Interviewer: We start with an antibody Fv against a bacterial CdiA-CT RNase A domain-containing protein from Streptosporangiaceae.

Target: MPNGILRWEDPAPVKTPTNKEYEPIAAELQKNPNRWAVVAETPDTPEGRRDANRLYNAVKNGYRGFRNDDSGTFQAVTRTITKDGGGKAVLVHVQYVPR

Starting design: VH: QVQLVQSGAEVKKPGSSVKVSCKASGYTSADYNIHWVRQAPGQGLEWIGYIVFYNGLTEYNQKFKDKATITADESTNTAYMELSSLRSEDTAVYYCARDSVGLPYWGQGTLVTVSS VL: DIQMTQSPSTLSASVGDRVTITCSASSSIDGAHWYQQKPGKAPKLLIYTTDNLQSGVPARFSGSGSGTEFTLTISSLQPDDFATYYCHQTYSEPYTFGQGTKVEVK

This is the structural model for those sequences.
């Protein structure tokens, strides 16, 4: 079993991201406080690292449906992993931490 | 308490380079970006770029990609920014800052003066 | 690039005044941050993500806005509040600051 990777995913937005793109994911994280989930996996390429970091920053700043307020905050970390077969990926882990 | 301490002021001639250090201390999580921001005398703040401290990923404002090089040494908790081919318009205070939501932690600033 | 345009550039006010500073983004963003800076000092974060007060910042500071228009309000100006204020966006790279608003003694 790969170490610690757990995915929770709503269907991907169809084609045009909105300011509320991750709102359903944020709601699910709020219902499961203090529990890390993998929200994105990207190839470990320049483009993939930028995409991962864009999501990381959106979570941290409360953008794209991740709202930080008096009741709690979203936290994110990125991790580079080696997949079976030697390829590398970047994971974005997110959790909700209540106050 | 997070503290960022920068290296001291520098006076440089045009055409030379300078490397500014930013040492983090206190309780720090492993996952943070160090940003560099400049402020020319009497002017506003300009974002230069950042480094993701633990994996070395850098992103630059296009305006500075040929001027600044951001690096980090994880073993010493120190980030660096090198400015190359210095010109008089590079005279500014250079800040490092650690993000969280926004930039809550700033170094004291490093004045770099470029004059002949 | 997203430009952040502050208004006014300079504001003269007296202790006790209600002060409002605005920041206009060139395209829609999900939030803005506000900093205070005094001469010779690093900026200090006041408000993050539009309307969240940073720890240790007096309650007379508040923020509001959405989309392209954001405001910083000081409900009753105190002597310690004469400073330059910057808005900042971290929505899209390059991250950008407003040009600053100097609040000075009337």
């Amino acid at each position: 079993m790969p170490n610690g990777i757990l995915r929770w995913e709503d269907p991907a937005p169809v084609k045009t991201p909105t300011n509320k793109e991750y709102e359903p994911i944020a709601a699910e994280l709020q219902k499961n406080p203090n529990r890390w989930a993998v929200v994105a996996e990207t190839p470990d390429t320049p483009e993939g690292r930028r995409d991962a970091n864009r999501l990381y920053n959106a979570v941290k700043n409360g953008y794209r449906g991740f709202r930080n307020d008096d009741s709690g905050t979203f936290q994110a970390v990125t991790r580079t992993i080696t997949k079976d077969g030697g390829g590398k990926a970047v994971l974005v882990h997110v959790q909700y931490v209540p106050r | 308490q997070v503290q960022l301490v920068q290296s001291g002021a520098e006076v440089k001639k045009p055409g030379s380079s300078v490397k500014v250090s930013c040492k983090a201390s206190g309780y720090t999580s492993a996952d943070y970006n160090i940003h560099w921001v400049r402020q020319a005398p009497g002017q506003g703040l300009e974002w230069i770029g950042y480094i993701v401290f633990y994996n070395g990923l850098t992103e630059y404002n296009q305006k500075f990609k040929d001027k600044a090089t951001i690096t980090a040494d994880e073993s010493t908790n120190t980030a660096y920014m090198e400015l190359s081919s210095l010109r008089s318009e590079d005279t500014a205070v250079y800040y490092c800052a650690r993000d969280s939501v926004g930039l809550p932690y700033w170094g004291q600033g490093t004045l770099v003066t470029v004059s002949s | 690039d997203i430009q952040m345009t502050q208004s006014p550039s300079t504001l003269s006010a007296s202790v006790g005044d209600r002060v409002t500073i605005t920041c206009s983004a060139s395209s829609s963003i999900d939030g803005a941050h506000w900093y205070q800076q005094k001469p010779g000092k690093a900026p200090k974060l006041l408000i993050y993500t539009t309307d969240n007060l940073q720890s240790g910042v007096p309650a007379r500071f508040s923020g509001s806005g959405s989309g392209t228009e954001f405001t910083l309000t000081i409900s009753s100006l105190q002597p310690d509040d004469f400073a330059t204020y910057y808005c900042h966006q971290t929505y899209s790279e390059p991250y950008t600051f407003g040009q600053g608003t100097k609040v000075e003694v009337k």

How does the antibody sit?

Designer: All structures and binding changes here are computed, not measured. Numbering runs sequentially along each chain. Heavy-chain D31, E59 and D99 form salt bridges with target R79, R50 and K60, respectively, while heavy-chain Y50 and Y54 hydrogen-bond to target N53 and T78. Light-chain D30, T90 and Y91 gather around target Y63.

Interviewer: Would the first trial, heavy-chain D99->S, mature affinity?

Designer: No, it is predicted to erode affinity. The CDR-H3 aspartate pairs with target K60, and serine has no charge to offer. That loss may be the cause, though the serine's placement is uncertain.

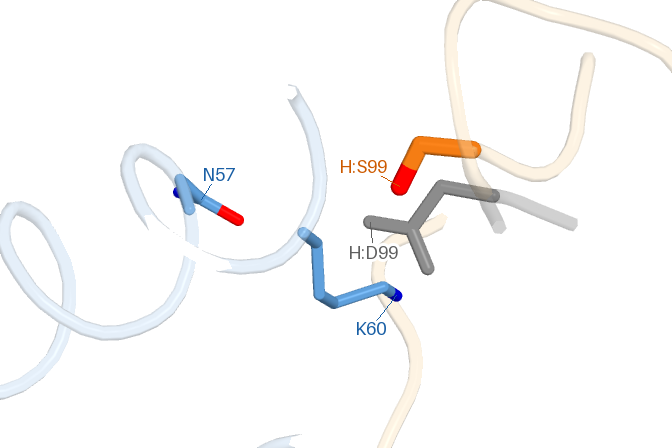
Heavy-chain D99->S, with the old side chain in gray, the new one in orange, and target N57 and K60 in blue. In every panel, a dashed line is a polar contact in that particular model; the description keeps to bonds found in a majority of the models.

Interviewer: Would heavy-chain Y50->Q/D99->L be a step backward?

Designer: No, the prediction is more like standing still. Glutamine gives up the tyrosine's hydrogen bond to target N53 and only grazes target N57. Leucine rests against target K60 without a salt bridge, and heavy-chain Y54 gains contact with target R79. New packing may offset the lost polar bonds. The starting sequence remains the working design.

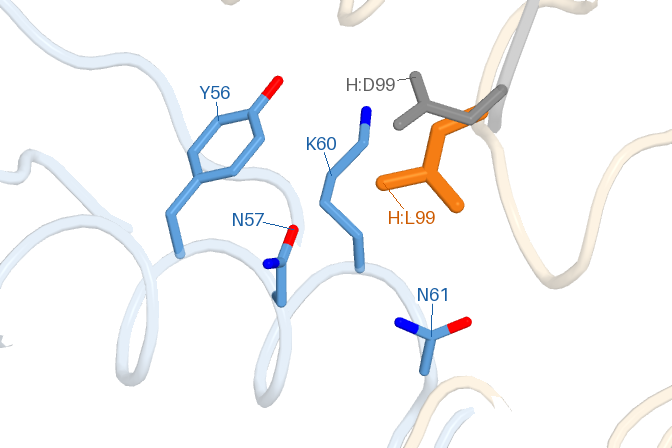
Heavy-chain D99->L with target Y56, N57, K60 and N61.

Interviewer: Is heavy-chain D31->S/light-chain T90->N a gain-of-affinity change?

Designer: Yes, predicted affinity improves greatly, and both mutations enter the working design. In CDR-H1, serine trades the salt bridge with target R79 for hydrogen bonds to target T78 and, through its own backbone, Y56. In CDR-L3, asparagine keeps the bonds to target N61 and Y63, lies against that tyrosine, and adds a backbone bond to target N57.

Elsewhere, heavy-chain N33 and V52 engage target N53, and light-chain E93 pairs with target R54. This trial alone cannot divide the credit.

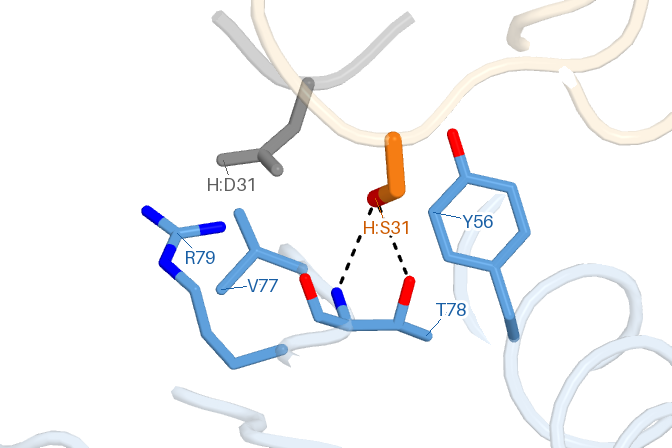
Heavy-chain D31->S with target Y56, V77, T78 and R79.

Interviewer: Does heavy-chain F53->P favor or disfavor binding?

Designer: It favors binding in the model and is carried forward. Neither residue at this CDR-H2 position touches the target steadily, and heavy-chain S31 and V52 actually lose contacts, so the contacts don't explain the gain. Proline restricts the backbone and might steady the loop.

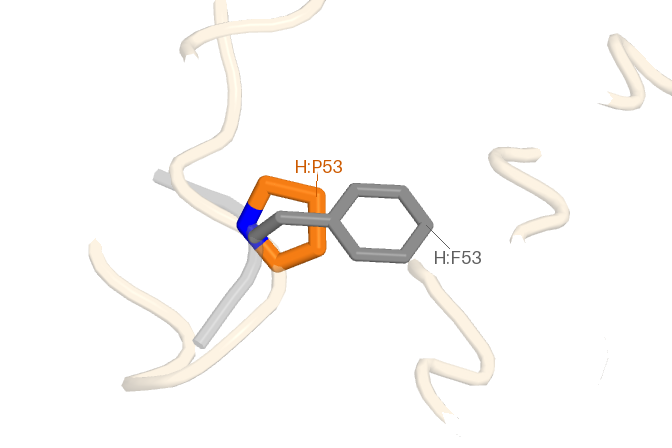
Heavy-chain F53->P, with no target residue close enough to be drawn.

Interviewer: Would you keep light-chain S28->G/G31->Y or drop it?

Designer: Drop it; predicted binding suffers badly. In CDR-L1, position 28 loses its faint touch on target T16 and P17, while the new tyrosine leans on target G62 and Y63. Hydrogen bonds disappear elsewhere, including that from light-chain H33 to target N61. Added bulk or a looser loop could be responsible.

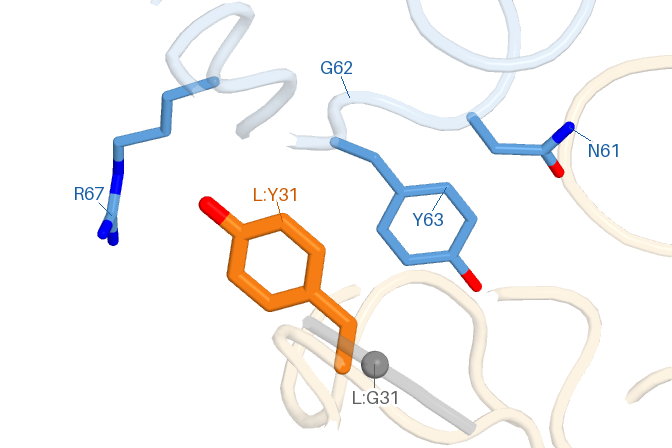
Light-chain G31->Y with target N61, G62, Y63 and R67.

Interviewer: Does light-chain D30->N leave binding unchanged?

Designer: No, computed binding falls sharply. The aspartate nestles against target T18, N19 and Y63 and hydrogen-bonds to the backbone of target N19 and R64. Asparagine retains only the Y63 contact. The shapes are similar, but a carboxylate is probably the better acceptor for those backbone amides.

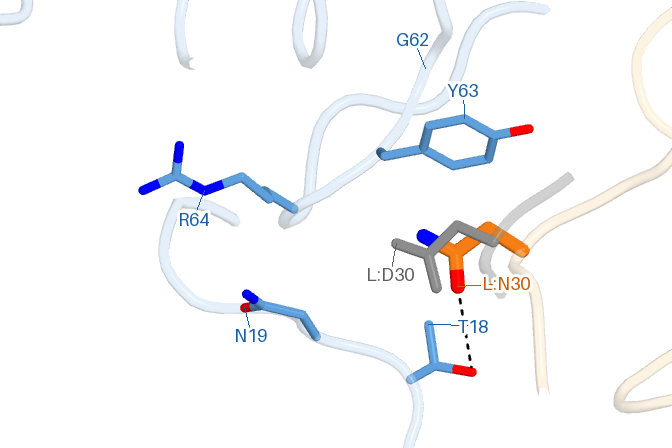
Light-chain D30->N with target T18, N19, Y63 and R64.

Interviewer: Would reverting with light-chain N90->T count as affinity maturation?

Designer: No, it erodes predicted affinity severely. Threonine keeps a hydrogen bond to target Y63 but loses the packing there and the bonds to target N57 and N61. Light-chain H33 also lets go of target N61. This isolates the asparagine as important in the working design, perhaps because its amide reaches farther and can both donate and accept hydrogen bonds.

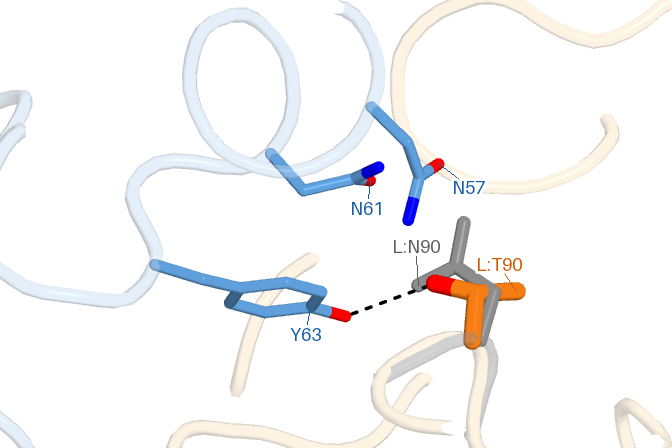
Light-chain N90->T with target N57, N61 and Y63.

Interviewer: Would heavy-chain L57->N/V101->L set the binder back?

Designer: Yes, modelled binding worsens greatly. The CDR-H2 leucine spans target R49, R50 and N53, whereas asparagine meets only R49. The new CDR-H3 leucine makes a backbone bond to target N61, but heavy-chain S31 shifts from target T78 toward Y56 and K60. Lost nonpolar packing is a plausible cause, though neither mutation is isolated.

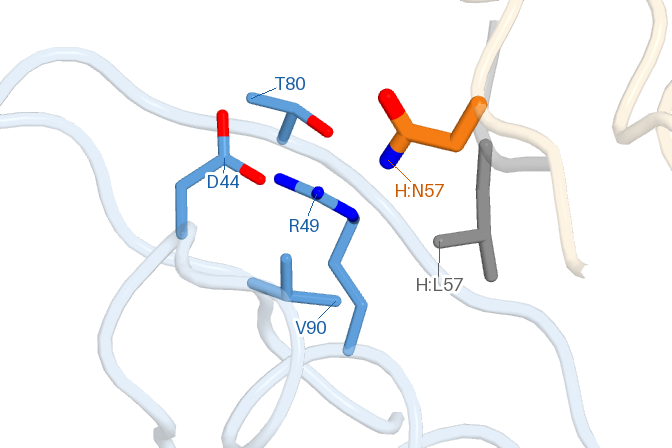
Heavy-chain L57->N, with the old binder laid onto the new pose, near target D44, R49, T80 and V90.

Interviewer: Does heavy-chain D99->Q bring a gain in affinity?

Designer: No, it is expected to reduce affinity. In the working design, this aspartate now hydrogen-bonds to target Y56. Glutamine bonds to target N57 instead, and heavy-chain S31 loses its hold on target T78. The longer, neutral side chain may nudge the neighboring loop.

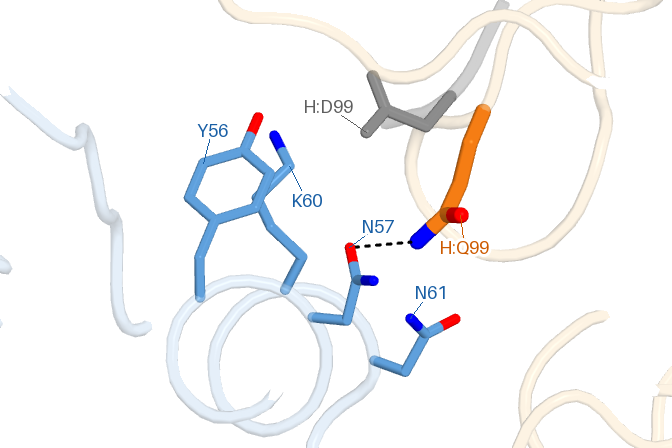
Heavy-chain D99->Q with target Y56, N57, K60 and N61.

Interviewer: Is binding favored or disfavored by heavy-chain Y50->F/Y54->F?

Designer: It is disfavored, by prediction. Removing the hydroxyls removes their hydrogen bonds to target N53 and T78. Heavy-chain F50 then only skims the former, while F54 still rests on the latter. The rings alone seem insufficient, although either hydroxyl could account for the loss.

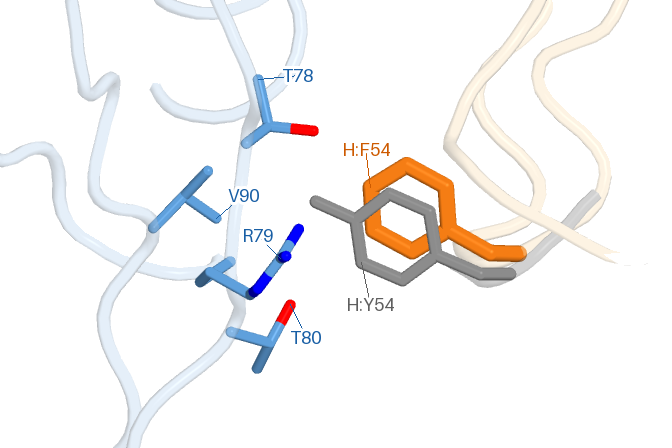
Heavy-chain Y54->F with target T78, R79, T80 and V90.

Interviewer: Is heavy-chain S31->N/light-chain N52->D one to keep or drop?

Designer: Drop it; binding is predicted to suffer. The new asparagine keeps the bond to the backbone of target T78 and adds contacts with target Y56 and V77. Light-chain position 52, in CDR-L2, has no lasting contact before or after. The contacts don't account for this decline.

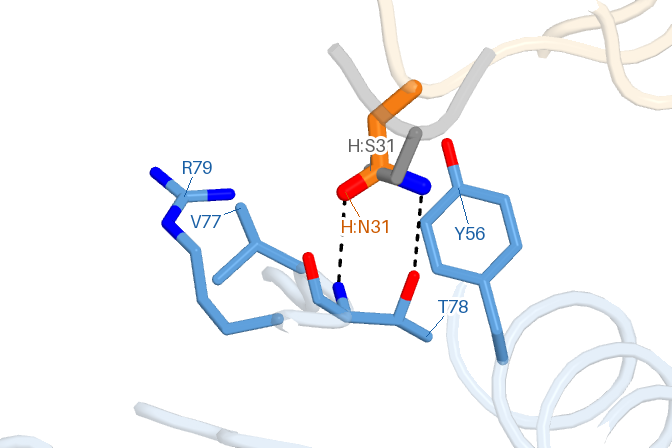
Heavy-chain S31->N with target Y56, V77, T78 and R79.

Interviewer: Does binding stay the same with heavy-chain L57->R?

Designer: No, predicted binding drops steeply. Arginine gains a salt bridge to target D44 but gives up leucine's packing against target R50 and N53. It also puts positive charge beside target R49, which heavy-chain N55 stops contacting. Repulsion and lost packing probably outweigh the new pairing.

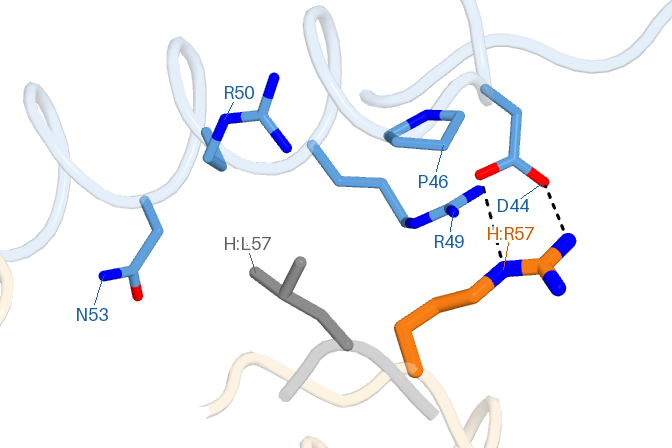
Heavy-chain L57->R with target D44, R49, R50 and N53.

Interviewer: Would heavy-chain D99->E be an affinity-maturing mutation?

Designer: No, computed affinity erodes a great deal. Glutamate forms a salt bridge with target K60 in place of the bond to target Y56, while heavy-chain S31 and N33 lose their bonds to target T78 and N53. Since the charge is unchanged, the extra length is the likely problem.

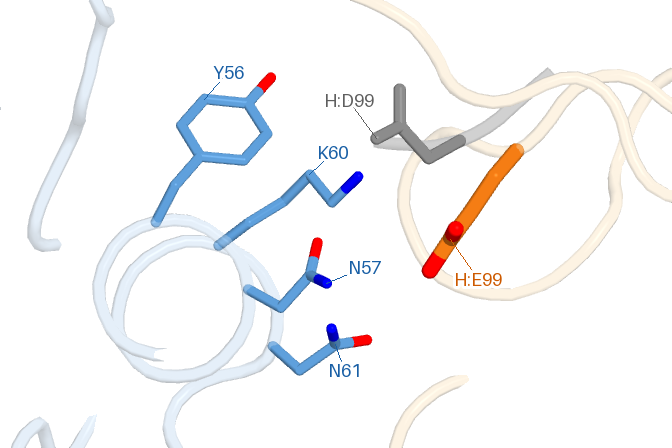
Heavy-chain D99->E with target Y56, N57, K60 and N61.

Interviewer: On the present working design, would heavy-chain D99->S be a step backward?

Designer: Yes, modelled binding worsens here too. Serine loses the bond to target Y56 and merely brushes target N57. Light-chain H33 and N90 also lose bonds to target N61 and N57, respectively, suggesting that the aspartate helps seat both chains.

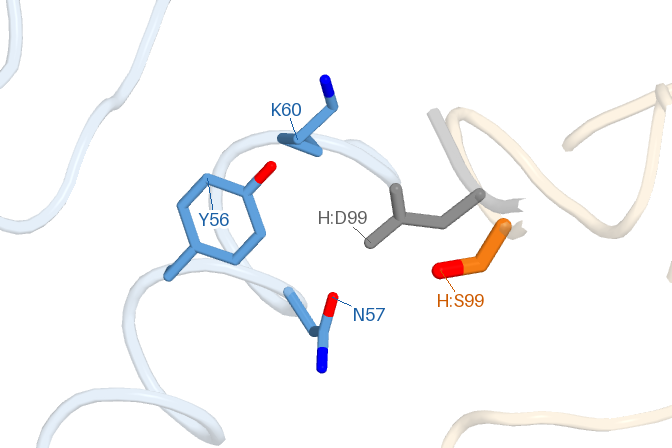
Heavy-chain D99->S with target Y56, N57 and K60.

Interviewer: Is light-chain S28->D a gain-of-affinity mutation?

Designer: No, predicted affinity is essentially unchanged, and the working design keeps serine. That serine scarcely reaches target T16 and P17, and aspartate makes no persistent contact, so little seems to be at stake at this edge.

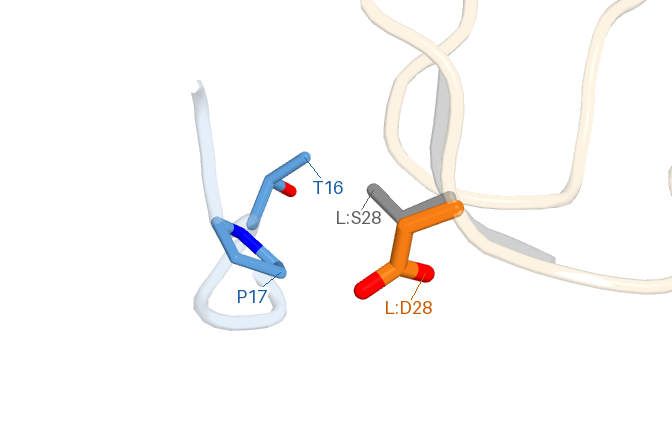
Light-chain S28->D with target T16 and P17.

Interviewer: Which design comes out best overall?

Designer: The one carrying heavy-chain D31->S/F53->P and light-chain T90->N. It is predicted to bind far better than the start, and its interface is modelled with confidence.

Final design: VH: QVQLVQSGAEVKKPGSSVKVSCKASGYTSASYNIHWVRQAPGQGLEWIGYIVPYNGLTEYNQKFKDKATITADESTNTAYMELSSLRSEDTAVYYCARDSVGLPYWGQGTLVTVSS VL: DIQMTQSPSTLSASVGDRVTITCSASSSIDGAHWYQQKPGKAPKLLIYTTDNLQSGVPARFSGSGSGTEFTLTISSLQPDDFATYYCHQNYSEPYTFGQGTKVEVK

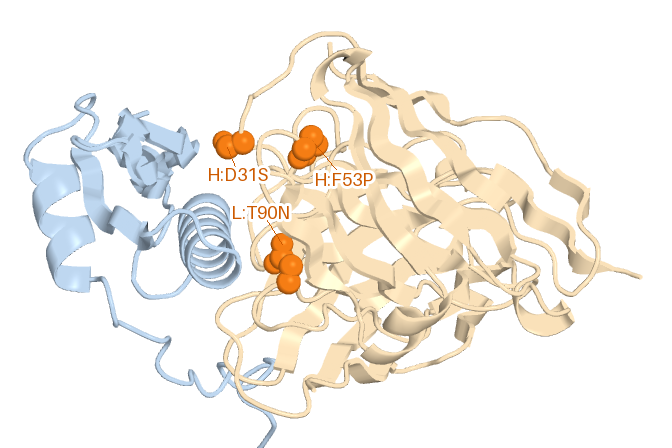
The whole final complex, with the target pale blue, the binder pale orange, and side chains that differ from the start as orange spheres.

Interviewer: So what does this target want from a binder?

Designer: The predictions favor closely fitted hydrogen bonds. On the light chain, that means asparagine at 90 for target N57, N61 and Y63, and aspartate at 30 for the backbone of target N19 and R64.

On the heavy chain, they favor nonpolar leucine at 57 against the target helix, proline at 53, and the short aspartate at 99 over serine, glutamine or glutamate. A small serine at 31 and tyrosines at 50 and 54 also appear suitable, though that evidence comes from paired mutations.

They argue against positive charge beside target R49 and, less certainly, bulk at light-chain 31. Avoid pursuing a new salt bridge at the expense of the existing fit around target R49, N53 and T78.